The target is a DUF4783 domain-containing protein from Chitinophagaceae.

Target sequence: MVFFASIAAKAQDGSNLVNALKSANAEEVSSYFDKILDIKFPEKDEIKSIGKNQAGIALKSFFDNNNIKGFELSSQREMGGTMYIAGKLINAGEGYKLSIMMRTKEGKPQIITVRIS

Starting nanobody binder: QVQLVESGGGLVQAGGSLRLSCAASGFTIDDYIMAWFRRAPGKEREFVAAILSSYGVTFYTDSVKGRFTISRDHAKNTVSLQMNSLRPEDTAVYYCAAGDYFNFDFRPESYDYWGQGTRVTVSA

Every structure and outcome here reflects a computed view of the interface, not a laboratory measurement.

## Trial 1: D105Y

Binder D105, in CDR3, forms a salt bridge with target R77. Taken on its own, D105Y appears to strongly disfavor predicted binding, so the starting design remains the template, our best design so far. The variant cannot be placed reliably on the target; a bulky ring may not fit here.

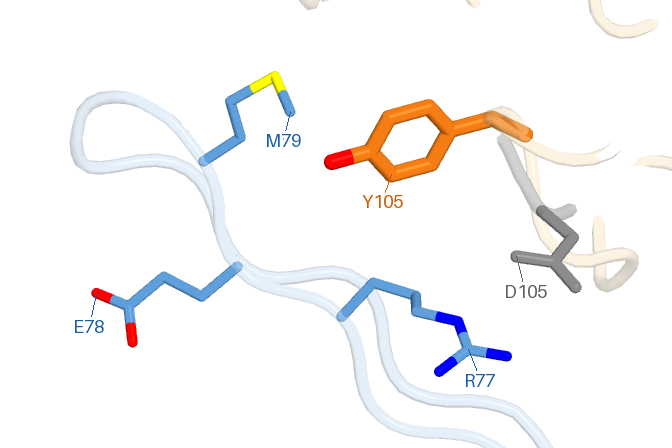
D105Y laid onto the earlier pose, with the old side chain gray, the new one orange, and target R77, E78 and M79 blue. Each close-up shows one of several predicted models, with close polar atoms joined by dashes; only those that persist from model to model count as bonds in the text.

## Trial 2: D105G

This mutation removes the side chain that pairs with target R77. For this binder, D105G is predicted to hinder binding severely, and the template stays. Again no dependable pose emerges, perhaps because glycine makes CDR3 too flexible.

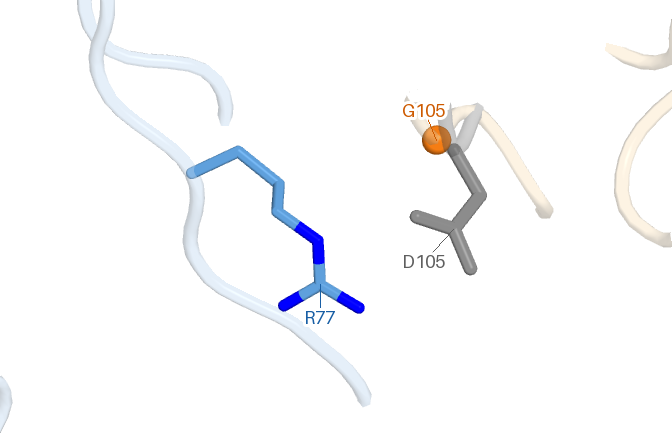
D105G beside target R77.

## Trial 3: L52A

Binder L52, in CDR2, rests against target Y84 and M101. Against the target, L52A makes for a better predicted binder and enters the template. Alanine keeps only the M101 contact. Its smaller size may let the surrounding loops settle more comfortably on the target's strands.

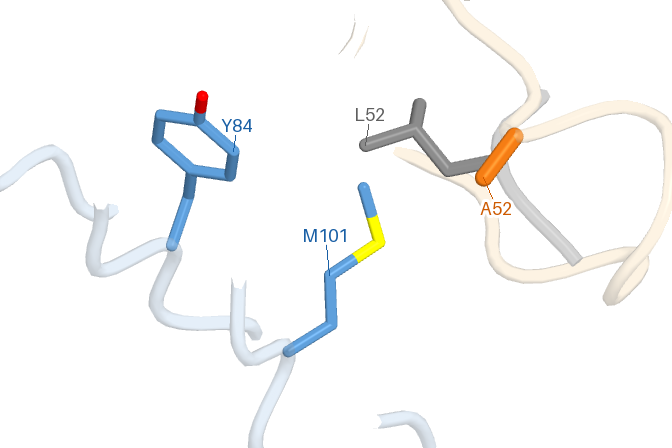
L52A with target Y84 and M101.

## Trial 4: Y55R

Binder Y55, also in CDR2, lies against target D38. Predicted binding with Y55R improves, and the mutation is kept. Arginine forms a salt bridge with D38 and runs along target I36, L37 and D38, while binder Y101 loses contact with target M101. A long, positive side chain plausibly suits this partly hydrophobic, partly acidic strand.

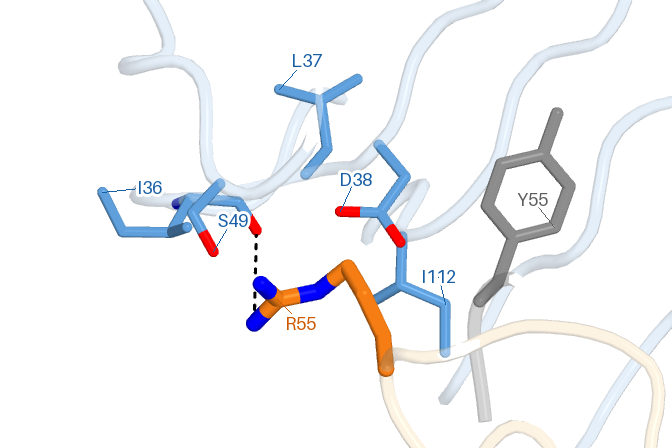
Y55R, with the old binder laid onto the new pose, near target I36, L37, D38, S49 and I112.

## Trial 5: T58M/F106Y

Binder T58 grazes target T82, and binder F106 contacts target R77 and M79. After T58M/F106Y, the binder is expected to gain affinity over the template, so both mutations carry forward.

M58 has no stable partner, and Y106 keeps the M79 contact. Binder D31 gains a salt bridge to target R115, binder F104 gains contacts with target R77 and M79, and binder R107 no longer sits near the like-charged R77. Binder R55 loses its salt bridge. The benefit may come from this wider rearrangement, and neither mutation can be credited alone.

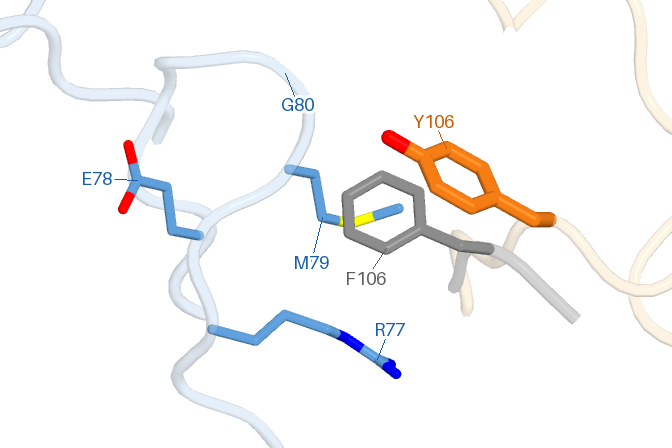
F106Y with target R77, E78, M79 and G80.

## Trial 6: F104V

Binder F104 nestles against target M79, Y84 and M101, with backbone hydrogen bonds to target R77 and Y84. Taken on its own, F104V appears to strongly disfavor modelled binding and is dropped. Valine loses the M101 contact and the R77 bond, and CDR2 contacts shift. It is probably too short to fill this hydrophobic patch.

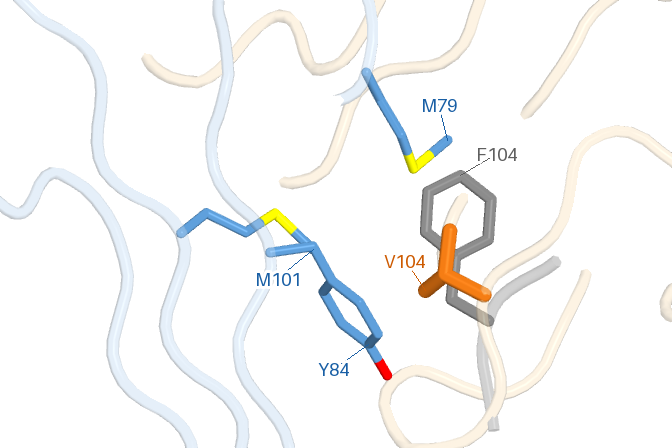
F104V with target M79, Y84 and M101.

## Trial 7: F104Y

Here the ring lying against target M79, Y84 and M101 acquires a hydroxyl. For this binder, F104Y is predicted to hinder binding, so F104 stays. Tyrosine also loses the contacts with target M101 and R77. Its milder penalty than valine's suggests that the ring is useful but the polar tip fits poorly.

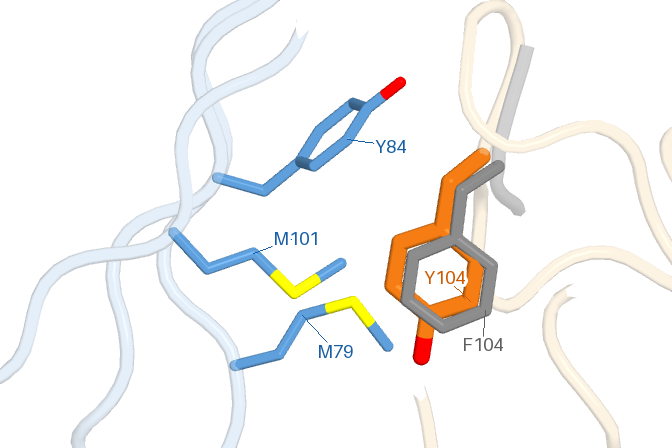
F104Y with target M79, Y84 and M101.

## Trial 8: G56D

Binder G56 only brushes target R103. Against the target, G56D makes for a better binder in the prediction and joins the template. Aspartate finds no lasting partner, but binder S54 gains hydrogen bonds to target E46 and R115 and contact with target T113. Binder F104 loses its bond to target R77. The benefit may be indirect, through the shape of CDR2.

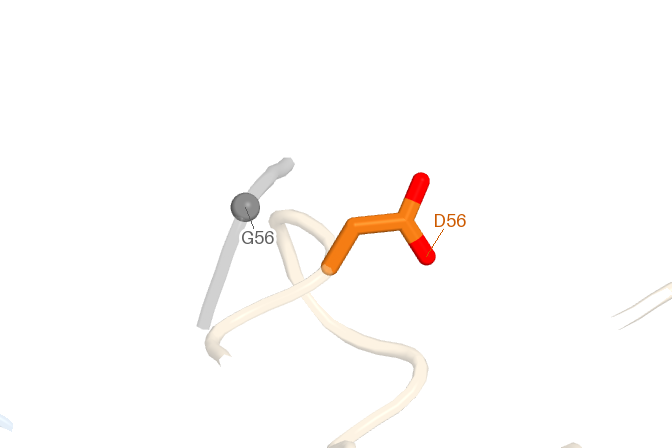
G56D, with the old binder laid onto the new pose and no target residue close enough to draw.

## Trial 9: R55T/D105M

In this template's model, binder R55 contacts target L37, D38, S49, I112 and T113, again with a salt bridge to D38. Binder D105 pairs with target R77. Computed binding with R55T/D105M worsens sharply, and both are discarded. No reliable pose emerges. Losing arginine's reach could matter, as could added bulk at 105, but the effects cannot be separated.

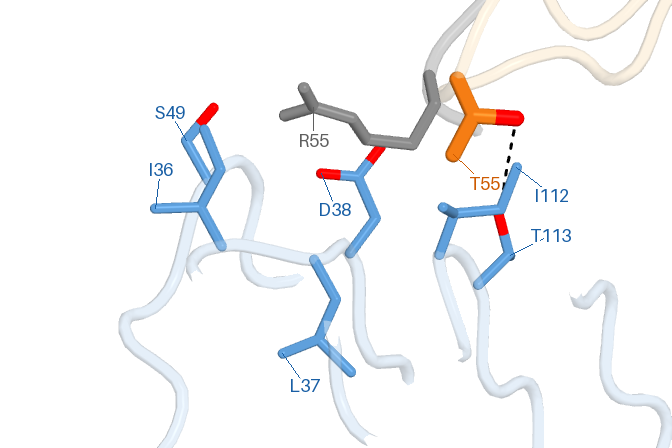
R55T with target I36, L37, D38, S49, I112 and T113.

## Trial 10: D105S

The aspartate paired with target R77 now becomes small and neutral. After D105S, the binder is expected to gain affinity, and it becomes the template. Serine only skims target R77 and M79, so the salt bridge is dispensable in this design. The contacts do not explain the gain. Serine may avoid both tyrosine's bulk and glycine's flexibility, though those were tried on an earlier template.

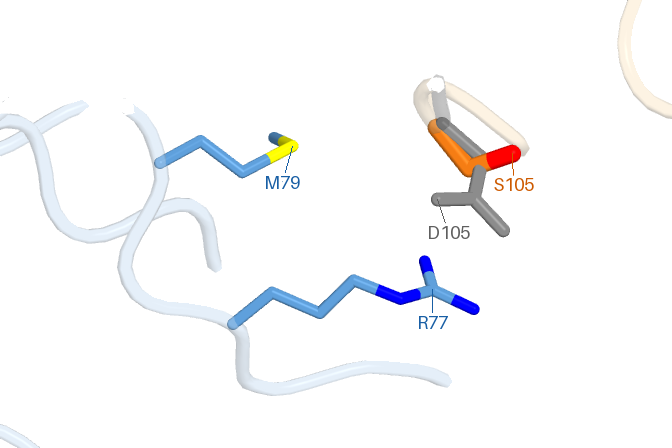
D105S with target R77 and M79.

## Trial 11: I33Y

Binder I33, in CDR1, just reaches target M101. Taken on its own, I33Y appears to disfavor predicted binding heavily and is not kept. Tyrosine meets target Y84, but binder A52 loses target M101, and binder R55 trades target I36 for a salt bridge to target D34. The larger ring probably displaces CDR2.

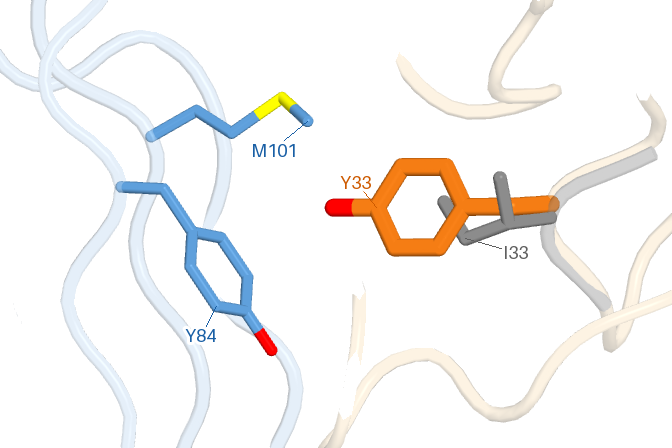
I33Y with target Y84 and M101.

## Trial 12: Y101D

Binder Y101 lies against target R115 and makes a backbone hydrogen bond with target Y84. For this binder, Y101D is computed to hinder binding greatly, so Y101 stays. The variant has no trustworthy pose. A negative charge near arginine looks attractive, but it apparently cannot replace the ring's broad surface.

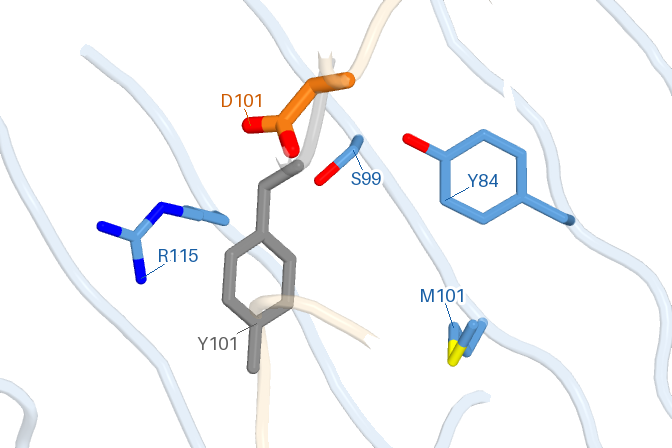
Y101D with target Y84, S99, M101 and R115.

## Trial 13: R55E

Binder R55 spans target I36, L37, D38, I112 and T113, with backbone hydrogen bonds involving I36 and D38. Against the target, R55E makes for a worse predicted binder and is set aside. Glutamate holds no steady contact, and binder S54 loses target E46, T113 and R115. Repulsion from D38 is a likely cause.

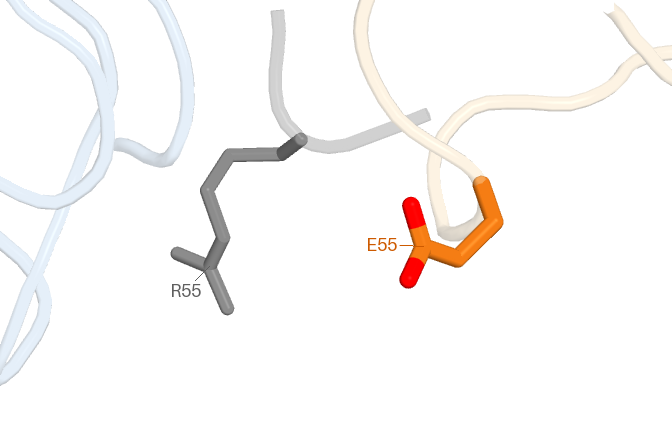
R55E, with the old binder laid onto the new pose and no target residue close enough to draw.

## Trial 14: F102S/S105W

Binder F102 covers target K97, L98, S99, R115 and S117, while binder S105 lightly touches target R77 and M79. Predicted binding with F102S/S105W worsens greatly, leaving the template unchanged. The complex has no convincing arrangement. Removing a well-packed ring, crowding position 105, or both could be responsible.

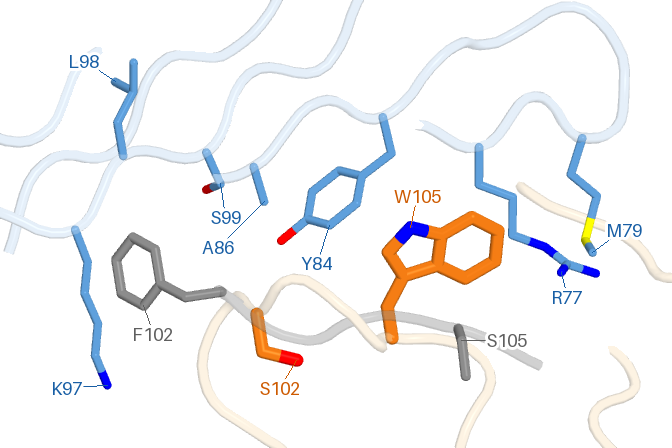
F102S/S105W with target R77, M79, Y84, A86, K97, L98 and S99.

## Trial 15: A52G

Binder A52 touches target M101. After A52G, the binder is expected to show a large loss in affinity, so alanine stays. Glycine loses that contact, and the hydrogen bonds of binder residues 53 to 55 rearrange. The methyl group may both anchor and stiffen CDR2.

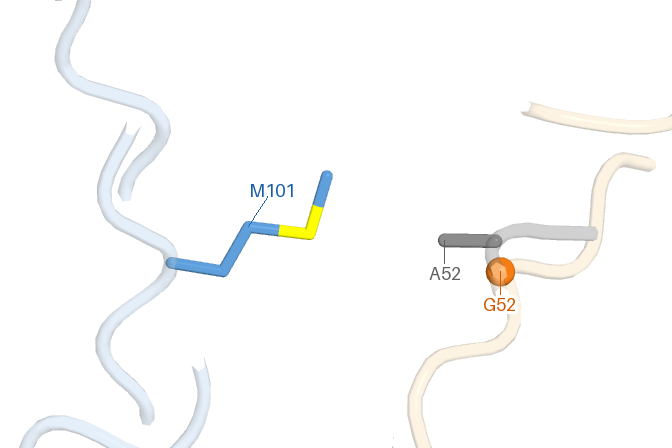
A52G beside target M101.

## Trial 16: A52V

The same alanine against target M101 now gives way to a branched side chain. Taken on its own, A52V appears to strongly disfavor computed binding and is dropped. Valine still reaches M101, but binder S54 loses target T113 and R115, and binder R55 loses target I36. Together with leucine and glycine, this suggests a space best filled by a single methyl group.

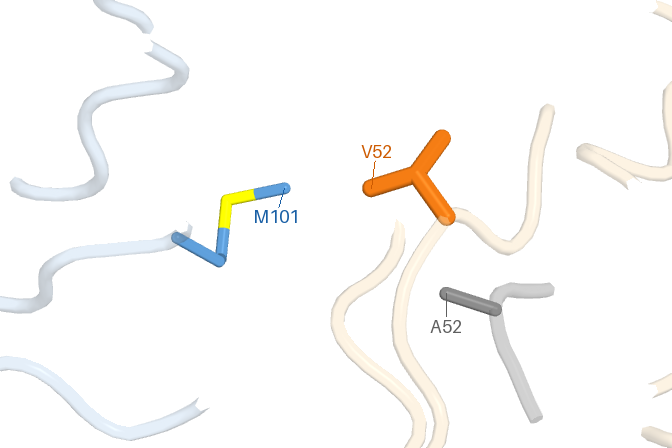
A52V beside target M101.

## Trial 17: F104P

In the current template, binder F104 contacts target M79, Y84 and M101, with backbone bonds to target R77 and Y84. For this binder, F104P is predicted to hinder binding severely, and F104 remains. Proline keeps only the R77 bond and packing against Y84, and binder N103 also loses its backbone bond to Y84. Proline likely distorts the loop as well as removing the aromatic surface.

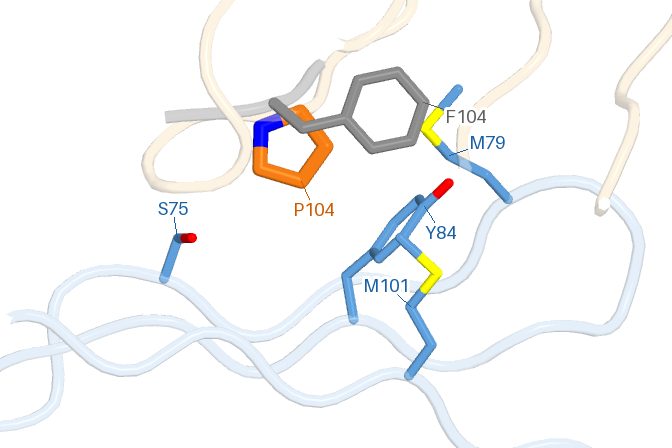
F104P with target S75, M79, Y84 and M101.

## Trial 18: S53R

Binder S53 makes glancing contact with target R115. Against the target, S53R makes for a worse modelled binder and is not adopted. Arginine forms a salt bridge with target E46 but approaches the positive target K48. Binder S54 loses its bond to R115, and binder R55 loses target T113. These costs may outweigh the new charge pair.

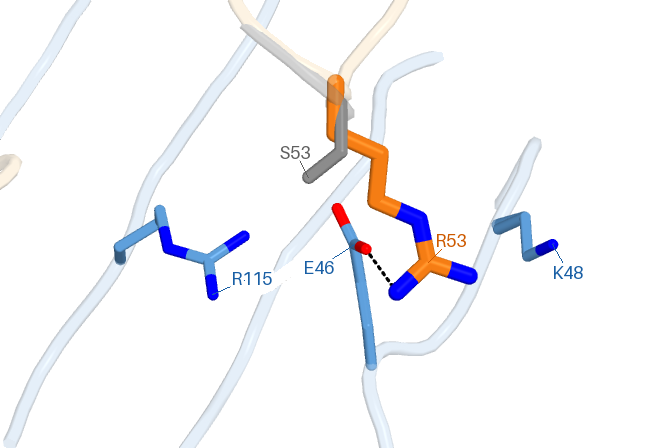
S53R with target E46, K48 and R115.

## What the predictions favor

The best design is the template from trial 10, carrying L52A/Y55R/G56D/T58M/D105S/F106Y. It is predicted to bind far better than the starting design, with a confidently modelled interface.

Final sequence: QVQLVESGGGLVQAGGSLRLSCAASGFTIDDYIMAWFRRAPGKEREFVAAIASSRDVMFYTDSVKGRFTISRDHAKNTVSLQMNSLRPEDTAVYYCAAGDYFNFSYRPESYDYWGQGTRVTVSA

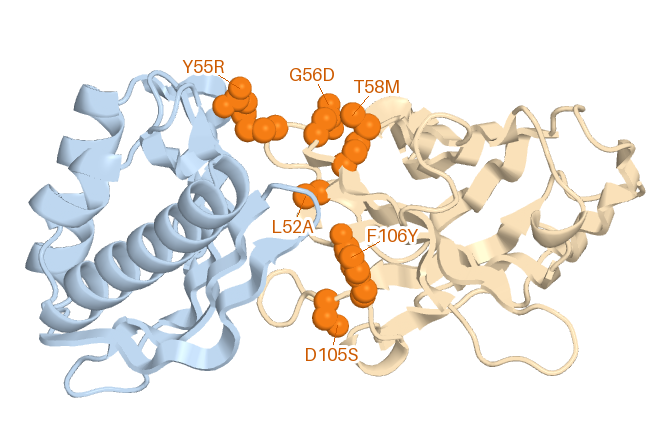
The final complex, with the target pale blue, the binder pale orange, and side chains that differ from the start as orange spheres.

The predictions favor an aromatic CDR3 spread over the target's strands. Binder Y101 lies on target R115, and binder F104 on target M79, Y84 and M101, where phenylalanine outperforms tyrosine, valine and proline. Backbone hydrogen bonds tie this loop to Y84. Binder F102 covers target K97 to S99, and binder F59 and Y106 meet target M79, although none of these three is tested alone.

In CDR2, the predictions favor alanine at 52 against target M101 and a long, positive arginine at 55 along target I36 to D38. Aspartate at 56 seems to help indirectly, with binder S54 bonding to target E46 and R115. At binder position 105, small, polar serine fares best.

The changes to avoid are extra bulk at binder positions 33, 52, 53 and probably 105, glycine at 52 or 105, and acidic residues at 55 or 101. In these predictions, a new salt bridge is a poor trade when it comes with the loss of neighboring packing and hydrogen bonds.